# A nanobody against the helical face of a ParE-like toxin domain

A helical lysine, ringed by nanobody hydrogen bonds, marks this site on a bacterial ParE-like toxin domain-containing protein. All structures and binding outcomes here are computed, not measured.

Target: MKLVFTEKFKKDYKKLSPAIQRQTDKKLKFFAEKPFHTSFRIKKMQSKVGIYEASINMQYRFLFQIDGSTCILLRIGKHNILEK

Starting nanobody: DVQLVESGGGLVQAGGSLRVSCAASGRTFSINAMGWFRQAPGKEREFVAAIIWLIGVTYYADSVKGRFTISRDSAKNTVYLQMNSLKPEDTAVYYCAAEADDTDSEVGDERYYQYWGQGTQVTVSS

Predicted starting complex, target first:
């Protein structure tokens, strides 16, 4: 799976603590290999067509969409912020 | 293990431009970030720039923001530092660094990086 990162995702990433950034890096490497692994707890977002949510850990999520064989990463942050 | 080889250093006039490169070989799949540090004679080694390998997020020291650009070529496992508007105070040995293991350190801290190149000299004349 090819990953593409938006400028908004990159800005969100820079706001994360170093520890969460490291977890994000590892999780995204794994996501590129096995995007539907159960540990990601992927969910469709009800309010936004074609947008999915996946887990970094218990508190942090990222949003993505799929365009063919490309996964476009949109946002990252705490789950309550992303639901707004 | 990861081996890093810098190239592209040299002598340049103040106000000029120079691009240095760092090619990684060996266990390159494990690289999470690459960066540039520099050390002028008699000074401590200082952070210049870094890039998160997968995501492409970049970081810069305040002293180089707007003048230096870090970029990567994933196919060649190579990181670049484009240095514009060079000043005599940019004169230093420039070291490439790679992070491949987790640490409790930050990307701007040299302790974040486990692998280092031998350095390439950049000299900016007035």
């Amino acid at each position: 799976m090819k990953l593409v990162f938006t400028e908004k995702f990159k800005k969100d990433y820079k706001k994360l603590s170093p520890a969460i950034q490291r977890q994000t890096d590892k999780k995204l490497k794994f996501f590129a290999e096995k995007p539907f692994h159960t540990s990601f707890r992927i969910k469709k977002m009800q309010s936004k067509v074609g947008i999915y949510e996946a887990s970094i850990n218990m508190q942090y999520r990222f949003l993505f969409q799929i365009d063919g064989s490309t996964c476009i990463l949109l946002r990252i942050g705490k789950h309550n912020i992303l639901e707004k | 293990d990861v081996q890093l080889v810098e190239s592209g250093g040299g002598l340049v006039q103040a106000g000029g431009s120079l691009r240095v490169s760092c090619a990684a070989s060996g266990r390159t799949f494990s690289i999470n970030a690459m960066g540039w540090f520099r050390q002028a004679p008699g000074k401590e080694r200082e952070f210049v720039a870094a890039i998160i390998w997968l995501i492409g997020v970049t970081y810069y020291a305040d002293s180089v923001k707007g003048r230096f650009t870090i970029s990567r070529d994933s196919a060649k496992n190579t990181v670049y530092l484009q240095m514009n508007s060079l000043k005599p105070e940019d004169t230093a040995v420039y070291y490439c660094a790679a992070e491949a293991d987790d640490t409790d350190s930050e990307v701007g801290d040299e302790r974040y990086y486990q692998y280092w190149g031998q350095g390439t000299q950049v000299t900016v004349s007035s």

Numbering is sequential along each chain, not by an antibody scheme. The binder's CDR1 loop holds that lysine, target Lys29. CDR2 covers a hydrophobic patch formed by target Phe5, Phe9, Tyr13 and Leu28, while CDR3 meets target Pro18, Arg22 and Lys26. Each round mutates the parent, the best design so far.

## The hydrophobic patch and its surroundings

Round 1 changes binder leucine 54 to tyrosine. Leu54 packs against target Phe5, Leu28 and Lys29. Swapped into the parent, the mutation impairs predicted binding. No reliable pose emerges; a large, hydroxyl-tipped ring may suit this nonpolar spot poorly.

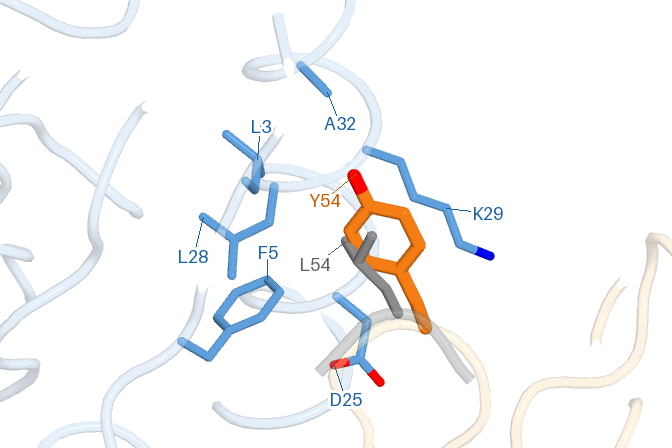
Leucine 54 to tyrosine near target Phe5, Leu28 and Lys29, with the old side chain gray, the new one orange and target residues blue. Each close-up shows one of several predicted models, with close polar atoms joined by dashes; the text counts only contacts that most of the models share.

Round 2 changes binder isoleucine 55 to valine, valine 57 to glutamine and aspartate 104 to arginine. Ile55 covers the patch, Val57 lies against target Lys10, Tyr13 and Lys14, and Asp104 grazes target Arg22. The modelled grip loosens, and the pose is uncertain. Reduced hydrophobic contact or repulsion from Arg22 could be responsible.

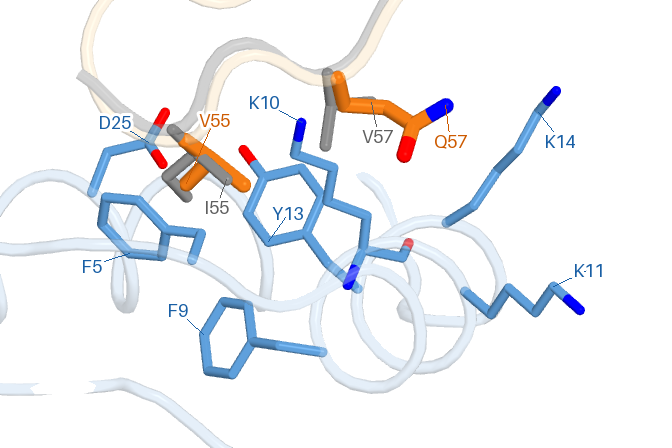
Isoleucine 55 to valine and valine 57 to glutamine near target Phe9, Tyr13 and Lys14.

Round 3 changes binder isoleucine 52 to serine, leucine 54 to phenylalanine and glutamate 106 to phenylalanine. Ile52 touches target Tyr13, Leu54 the patch, and Glu106 target Pro18. The takeaway is that predicted binding holds about steady, so the parent stays. Phe54 keeps leucine's contacts and adds target Leu3, while Ser52 and Phe106 make no lasting contact. Binder Asp102 gains packing against target Arg22, but binder Ser105 loses its hydrogen bond there. Gains and losses may cancel.

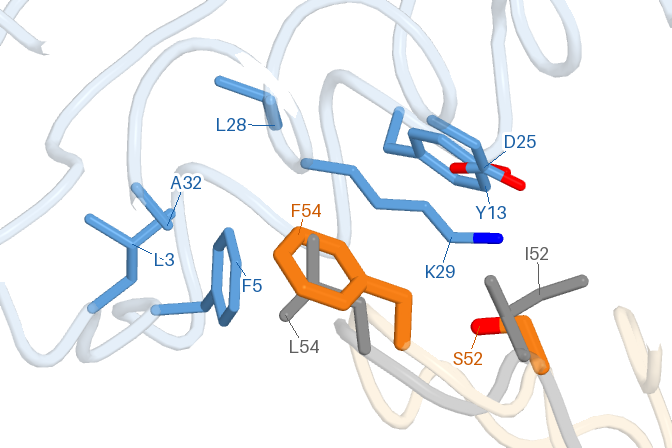
Leucine 54 to phenylalanine and isoleucine 52 to serine near target Leu3, Phe5 and Tyr13.

Round 4 changes binder leucine 54 to arginine, threonine 103 to glycine and glutamate 106 to tyrosine. Leu54 and Glu106 meet the patch and Pro18, and the Thr103 backbone hydrogen-bonds to target Arg22. The combination disfavors computed binding and gives no dependable pose. A positive charge beside target Lys29 is one plausible cause.

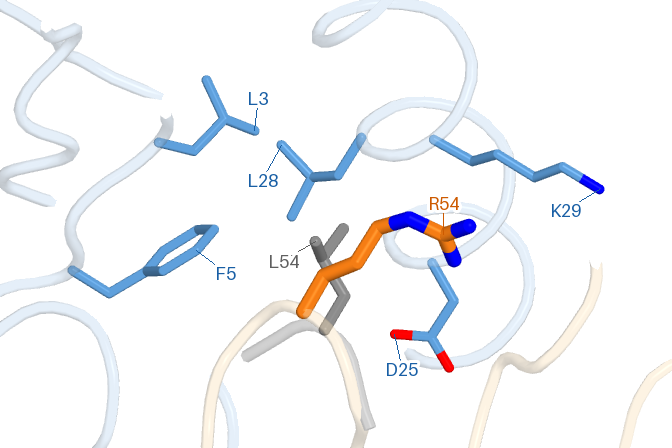
Leucine 54 to arginine near target Phe5, Leu28 and Lys29.

Round 5 combines binder isoleucine 52 to serine, leucine 54 to arginine and glutamate 106 to tyrosine, at the Tyr13, patch and Pro18 contacts. Together they severely impair predicted binding, leaving the pose unresolved. Losing two neighboring hydrophobic side chains may compound the cost.

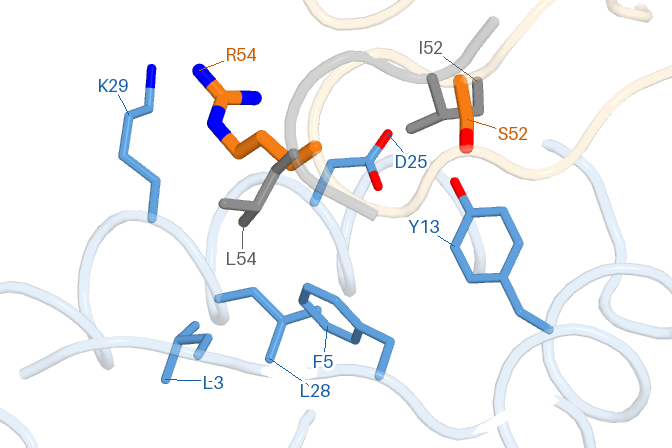
Leucine 54 to arginine and isoleucine 52 to serine near target Tyr13, Leu28 and Lys29.

## The CDR2 backbone and flanking loops

Round 6 changes binder threonine 58 to proline. The Thr58 backbone hydrogen-bonds to target Lys14. The predicted grip loosens sharply, with no credible pose. Proline lacks an amide hydrogen and restricts the backbone, so it probably distorts this stretch.

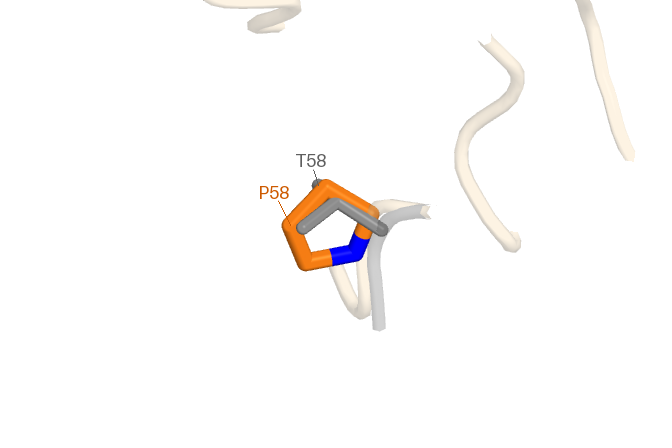
Threonine 58 to proline, laid onto the parent's pose, with no target residue close enough to draw.

Round 7 changes binder phenylalanine 29 to lysine, leucine 54 to valine and tyrosine 59 to lysine. The Phe29 backbone bonds to target Lys29, Leu54 sits on the patch, and Tyr59 rests on target Lys14. Computed binding deteriorates greatly, and no pose is convincing. The added lysines may repel the target's own, and valine may be too short.

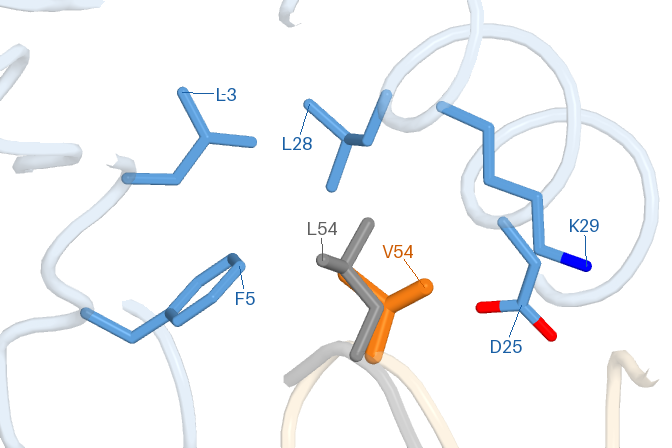
Leucine 54 to valine near target Phe5, Leu28 and Lys29.

Round 8 changes binder serine 30 to aspartate, leucine 54 to proline and glycine 56 to aspartate. Ser30 and Gly56 brush target Lys29 and Lys10, respectively, while Leu54 meets the patch. The set strongly disfavors predicted binding and yields no settled pose. A distorted CDR2 turn may outweigh any charge attraction.

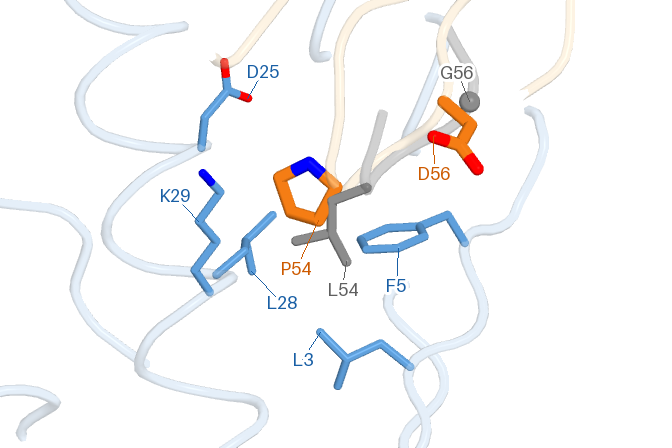
Leucine 54 to proline and glycine 56 to aspartate near target Phe5, Leu28 and Lys29.

Round 9 changes binder leucine 54 to histidine, glycine 56 to alanine and serine 105 to asparagine. The originals meet the patch, skim target Lys10 and bond through the backbone to target Arg22, respectively. These mutations badly impair modelled binding, and the pose is unreliable. Histidine may be too polar, or the turn may need glycine's flexibility.

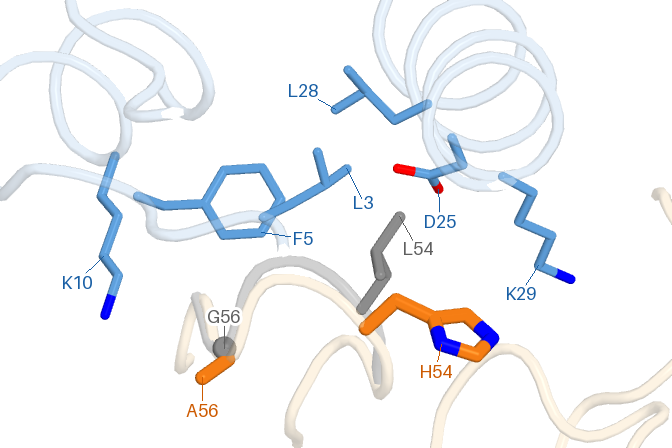
Leucine 54 to histidine and glycine 56 to alanine near target Phe5, Lys10 and Leu28.

## CDR3 and the central helical face

Round 10 changes binder glutamate 99 to asparagine. Glu99 has no persistent target contact. The predicted grip tightens, and this design becomes the parent. Asn99 also stays clear of the target, so contacts do not explain the gain.

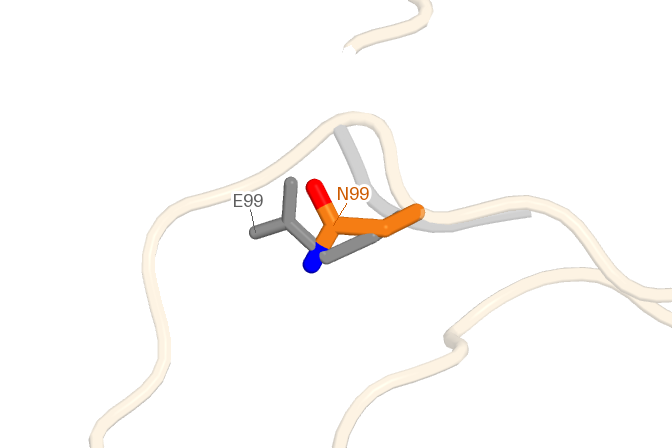
Glutamate 99 to asparagine, with no target residue close enough to draw.

Round 11 changes binder isoleucine 55 to lysine, glycine 56 to isoleucine and serine 105 to histidine, at the patch, Lys10 and Arg22 contacts. Predicted binding deteriorates steeply, without a trustworthy pose. Burying a charge or crowding the turn could explain this.

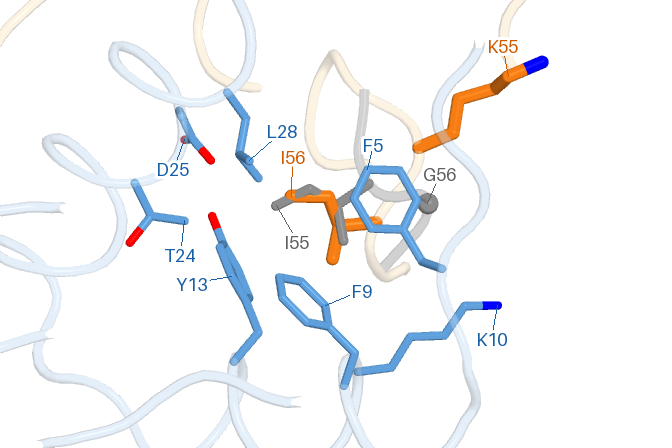
Isoleucine 55 to lysine and glycine 56 to isoleucine near target Phe9, Lys10 and Tyr13.

Round 12 changes binder isoleucine 52 to valine, aspartate 102 to glutamate and glutamate 106 to phenylalanine. Ile52 and Glu106 touch target Tyr13 and Pro18, and Asp102 forms a salt bridge with target Lys26. The combination favors computed binding, and all three carry forward. Each new residue keeps its predecessor's partner. The fit may be subtly better, but no single mutation can be credited.

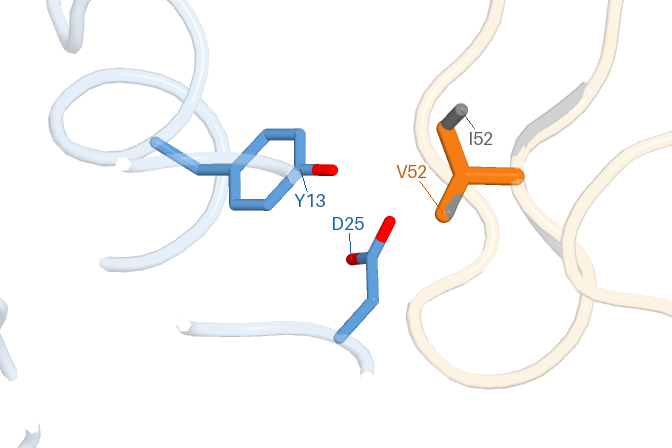
Isoleucine 52 to valine near target Tyr13 and Asp25.

## Around the target's lysines

Round 13 changes only binder leucine 54 to arginine, where leucine touches target Phe5, Leu28 and Lys29. In this parent, the mutation impairs predicted binding. Arg54 leaves Phe5 and Leu28 and brings its charge close to Lys29, which loses its hydrogen bonds to the backbone of binder Phe29, Ser30 and Ile31. Repulsion probably displaces the lysine from CDR1.

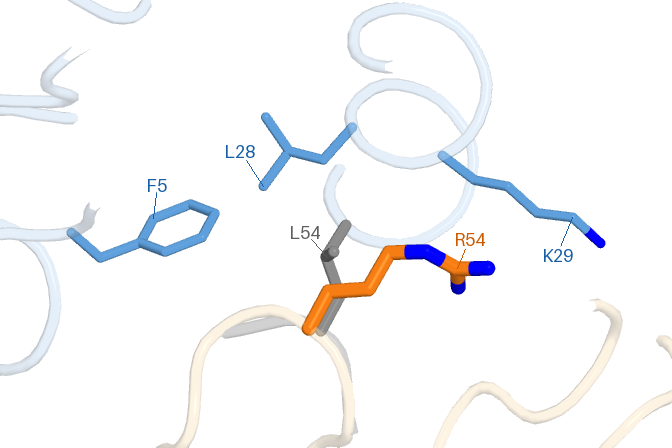
Leucine 54 to arginine near target Phe5, Leu28 and Lys29.

Round 14 changes binder phenylalanine 29 to glutamate, leucine 54 to tryptophan and isoleucine 55 to methionine, at the Lys29 and patch contacts. The modelled grip loosens greatly, and no firm pose is found. Tryptophan may be too bulky, or methionine may fit the patch less closely.

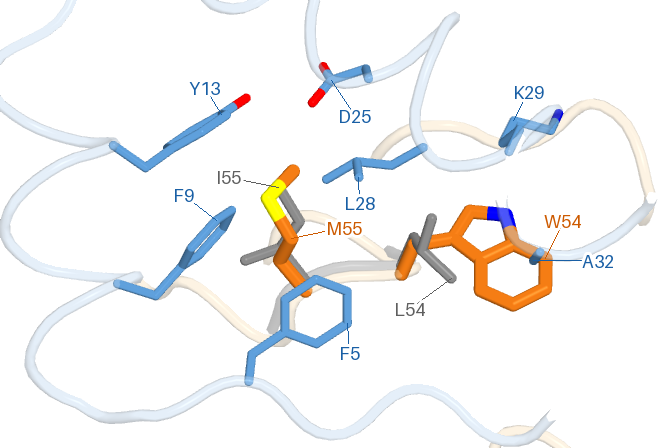
Isoleucine 55 to methionine and leucine 54 to tryptophan near target Phe5, Phe9 and Leu28.

Round 15 changes binder phenylalanine 29 to serine, phenylalanine 106 to glycine and glutamine 114 to asparagine. Phe29 bonds to target Lys29, Phe106 rests on target Pro18, and Gln114 has no stable contact. Predicted binding improves, giving a new parent. Ser29 keeps the backbone bond, Gly106 only skims target Pro18 and Arg22, and Asn114 stays away. These contacts do not account for the gain, but suggest that neither ring is essential.

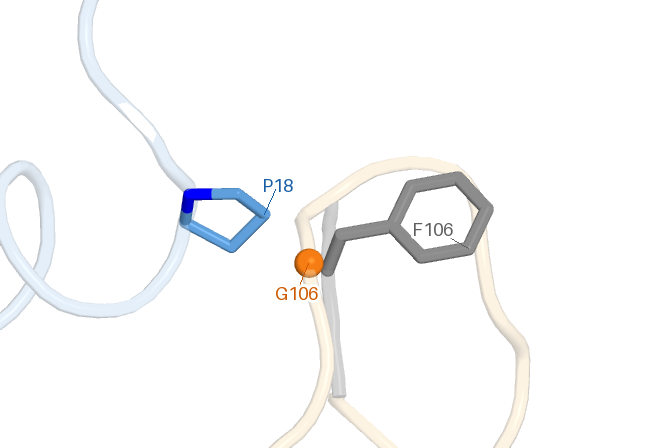
Phenylalanine 106 to glycine near target Pro18.

Round 16 changes binder glycine 56 to serine, where glycine grazes target Lys10. This mutation within CDR2 disfavors computed binding. Ser56 makes the same light contact, so the cost may lie in backbone strain, consistent with the losses in every round that replaces Gly56.

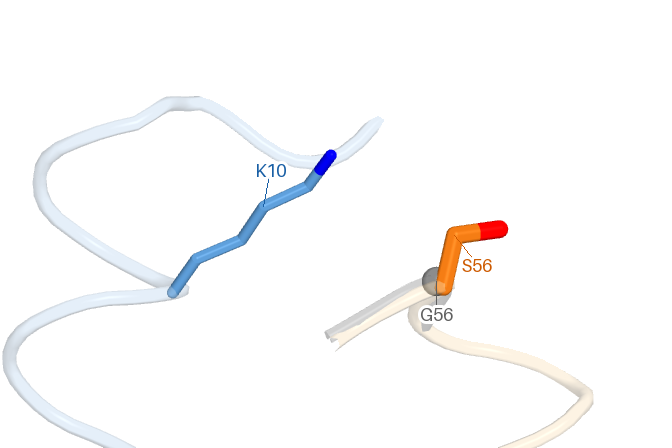
Glycine 56 to serine near target Lys10.

Round 17 changes binder leucine 54 to isoleucine, valine 57 to isoleucine and glutamate 102 to alanine. The originals meet the patch, the surface around target Tyr13, and target Lys26, respectively. The changes severely impair predicted binding. Ile54 trades target Phe5 for Leu3, Ile57 keeps valine's contacts, and Ala102 loses the salt bridge. Hydrogen bonds from binder Tyr59 to target Gln21 and from binder Thr103 to target Arg22 also disappear. The missing salt bridge is a likely contributor, though it is not tested alone.

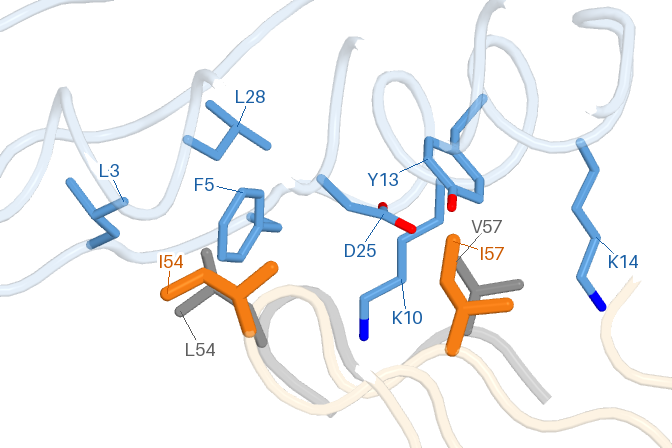
Leucine 54 to isoleucine and valine 57 to isoleucine near target Leu3, Phe5 and Tyr13.

## The whole interface

The best design comes from round 15 and carries Ser29, Val52, Asn99, Glu102, Gly106 and Asn114. Its predicted binding is far better than the start's, and its interface is modelled with confidence.

Final nanobody: DVQLVESGGGLVQAGGSLRVSCAASGRTSSINAMGWFRQAPGKEREFVAAIVWLIGVTYYADSVKGRFTISRDSAKNTVYLQMNSLKPEDTAVYYCAANADETDSGVGDERYYNYWGQGTQVTVSS

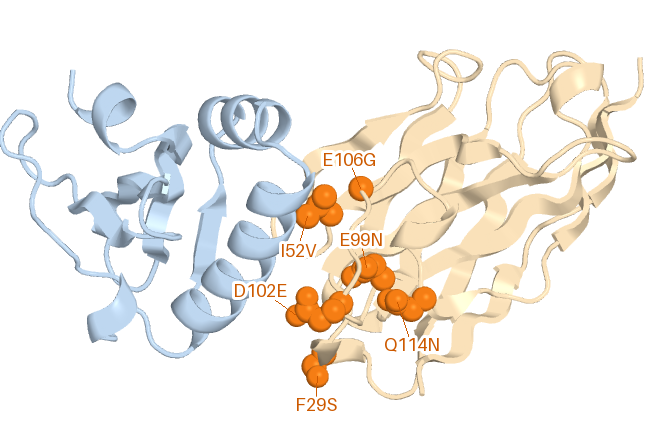
The final complex, with the target pale blue, the binder pale orange and side chains that differ from the start as orange spheres.

The predictions favor a hydrophobic CDR2, with Leu54 and Ile55 on the target's nonpolar patch and Val52 and Val57 against target Tyr13. Phenylalanine at 54 appears tolerable, though it is seen only alongside other mutations. Gly56 and Thr58 are best retained, probably to preserve the loop's shape.

Around this core, the models favor hydrogen bonds from binder residues 29 to 32 to target Lys29, and from the backbone at 103 and 105 to target Arg22. They also favor Tyr59 against target Lys14 and Gln21, an acidic residue at 102 facing target Lys26, and asparagine over glutamate at 99. Small side chains suffice at 29 and 106. The predictions argue against arginine or tyrosine at 54, a side chain at 56, proline at 58 and, more tentatively, added positive charge facing this lysine-rich surface.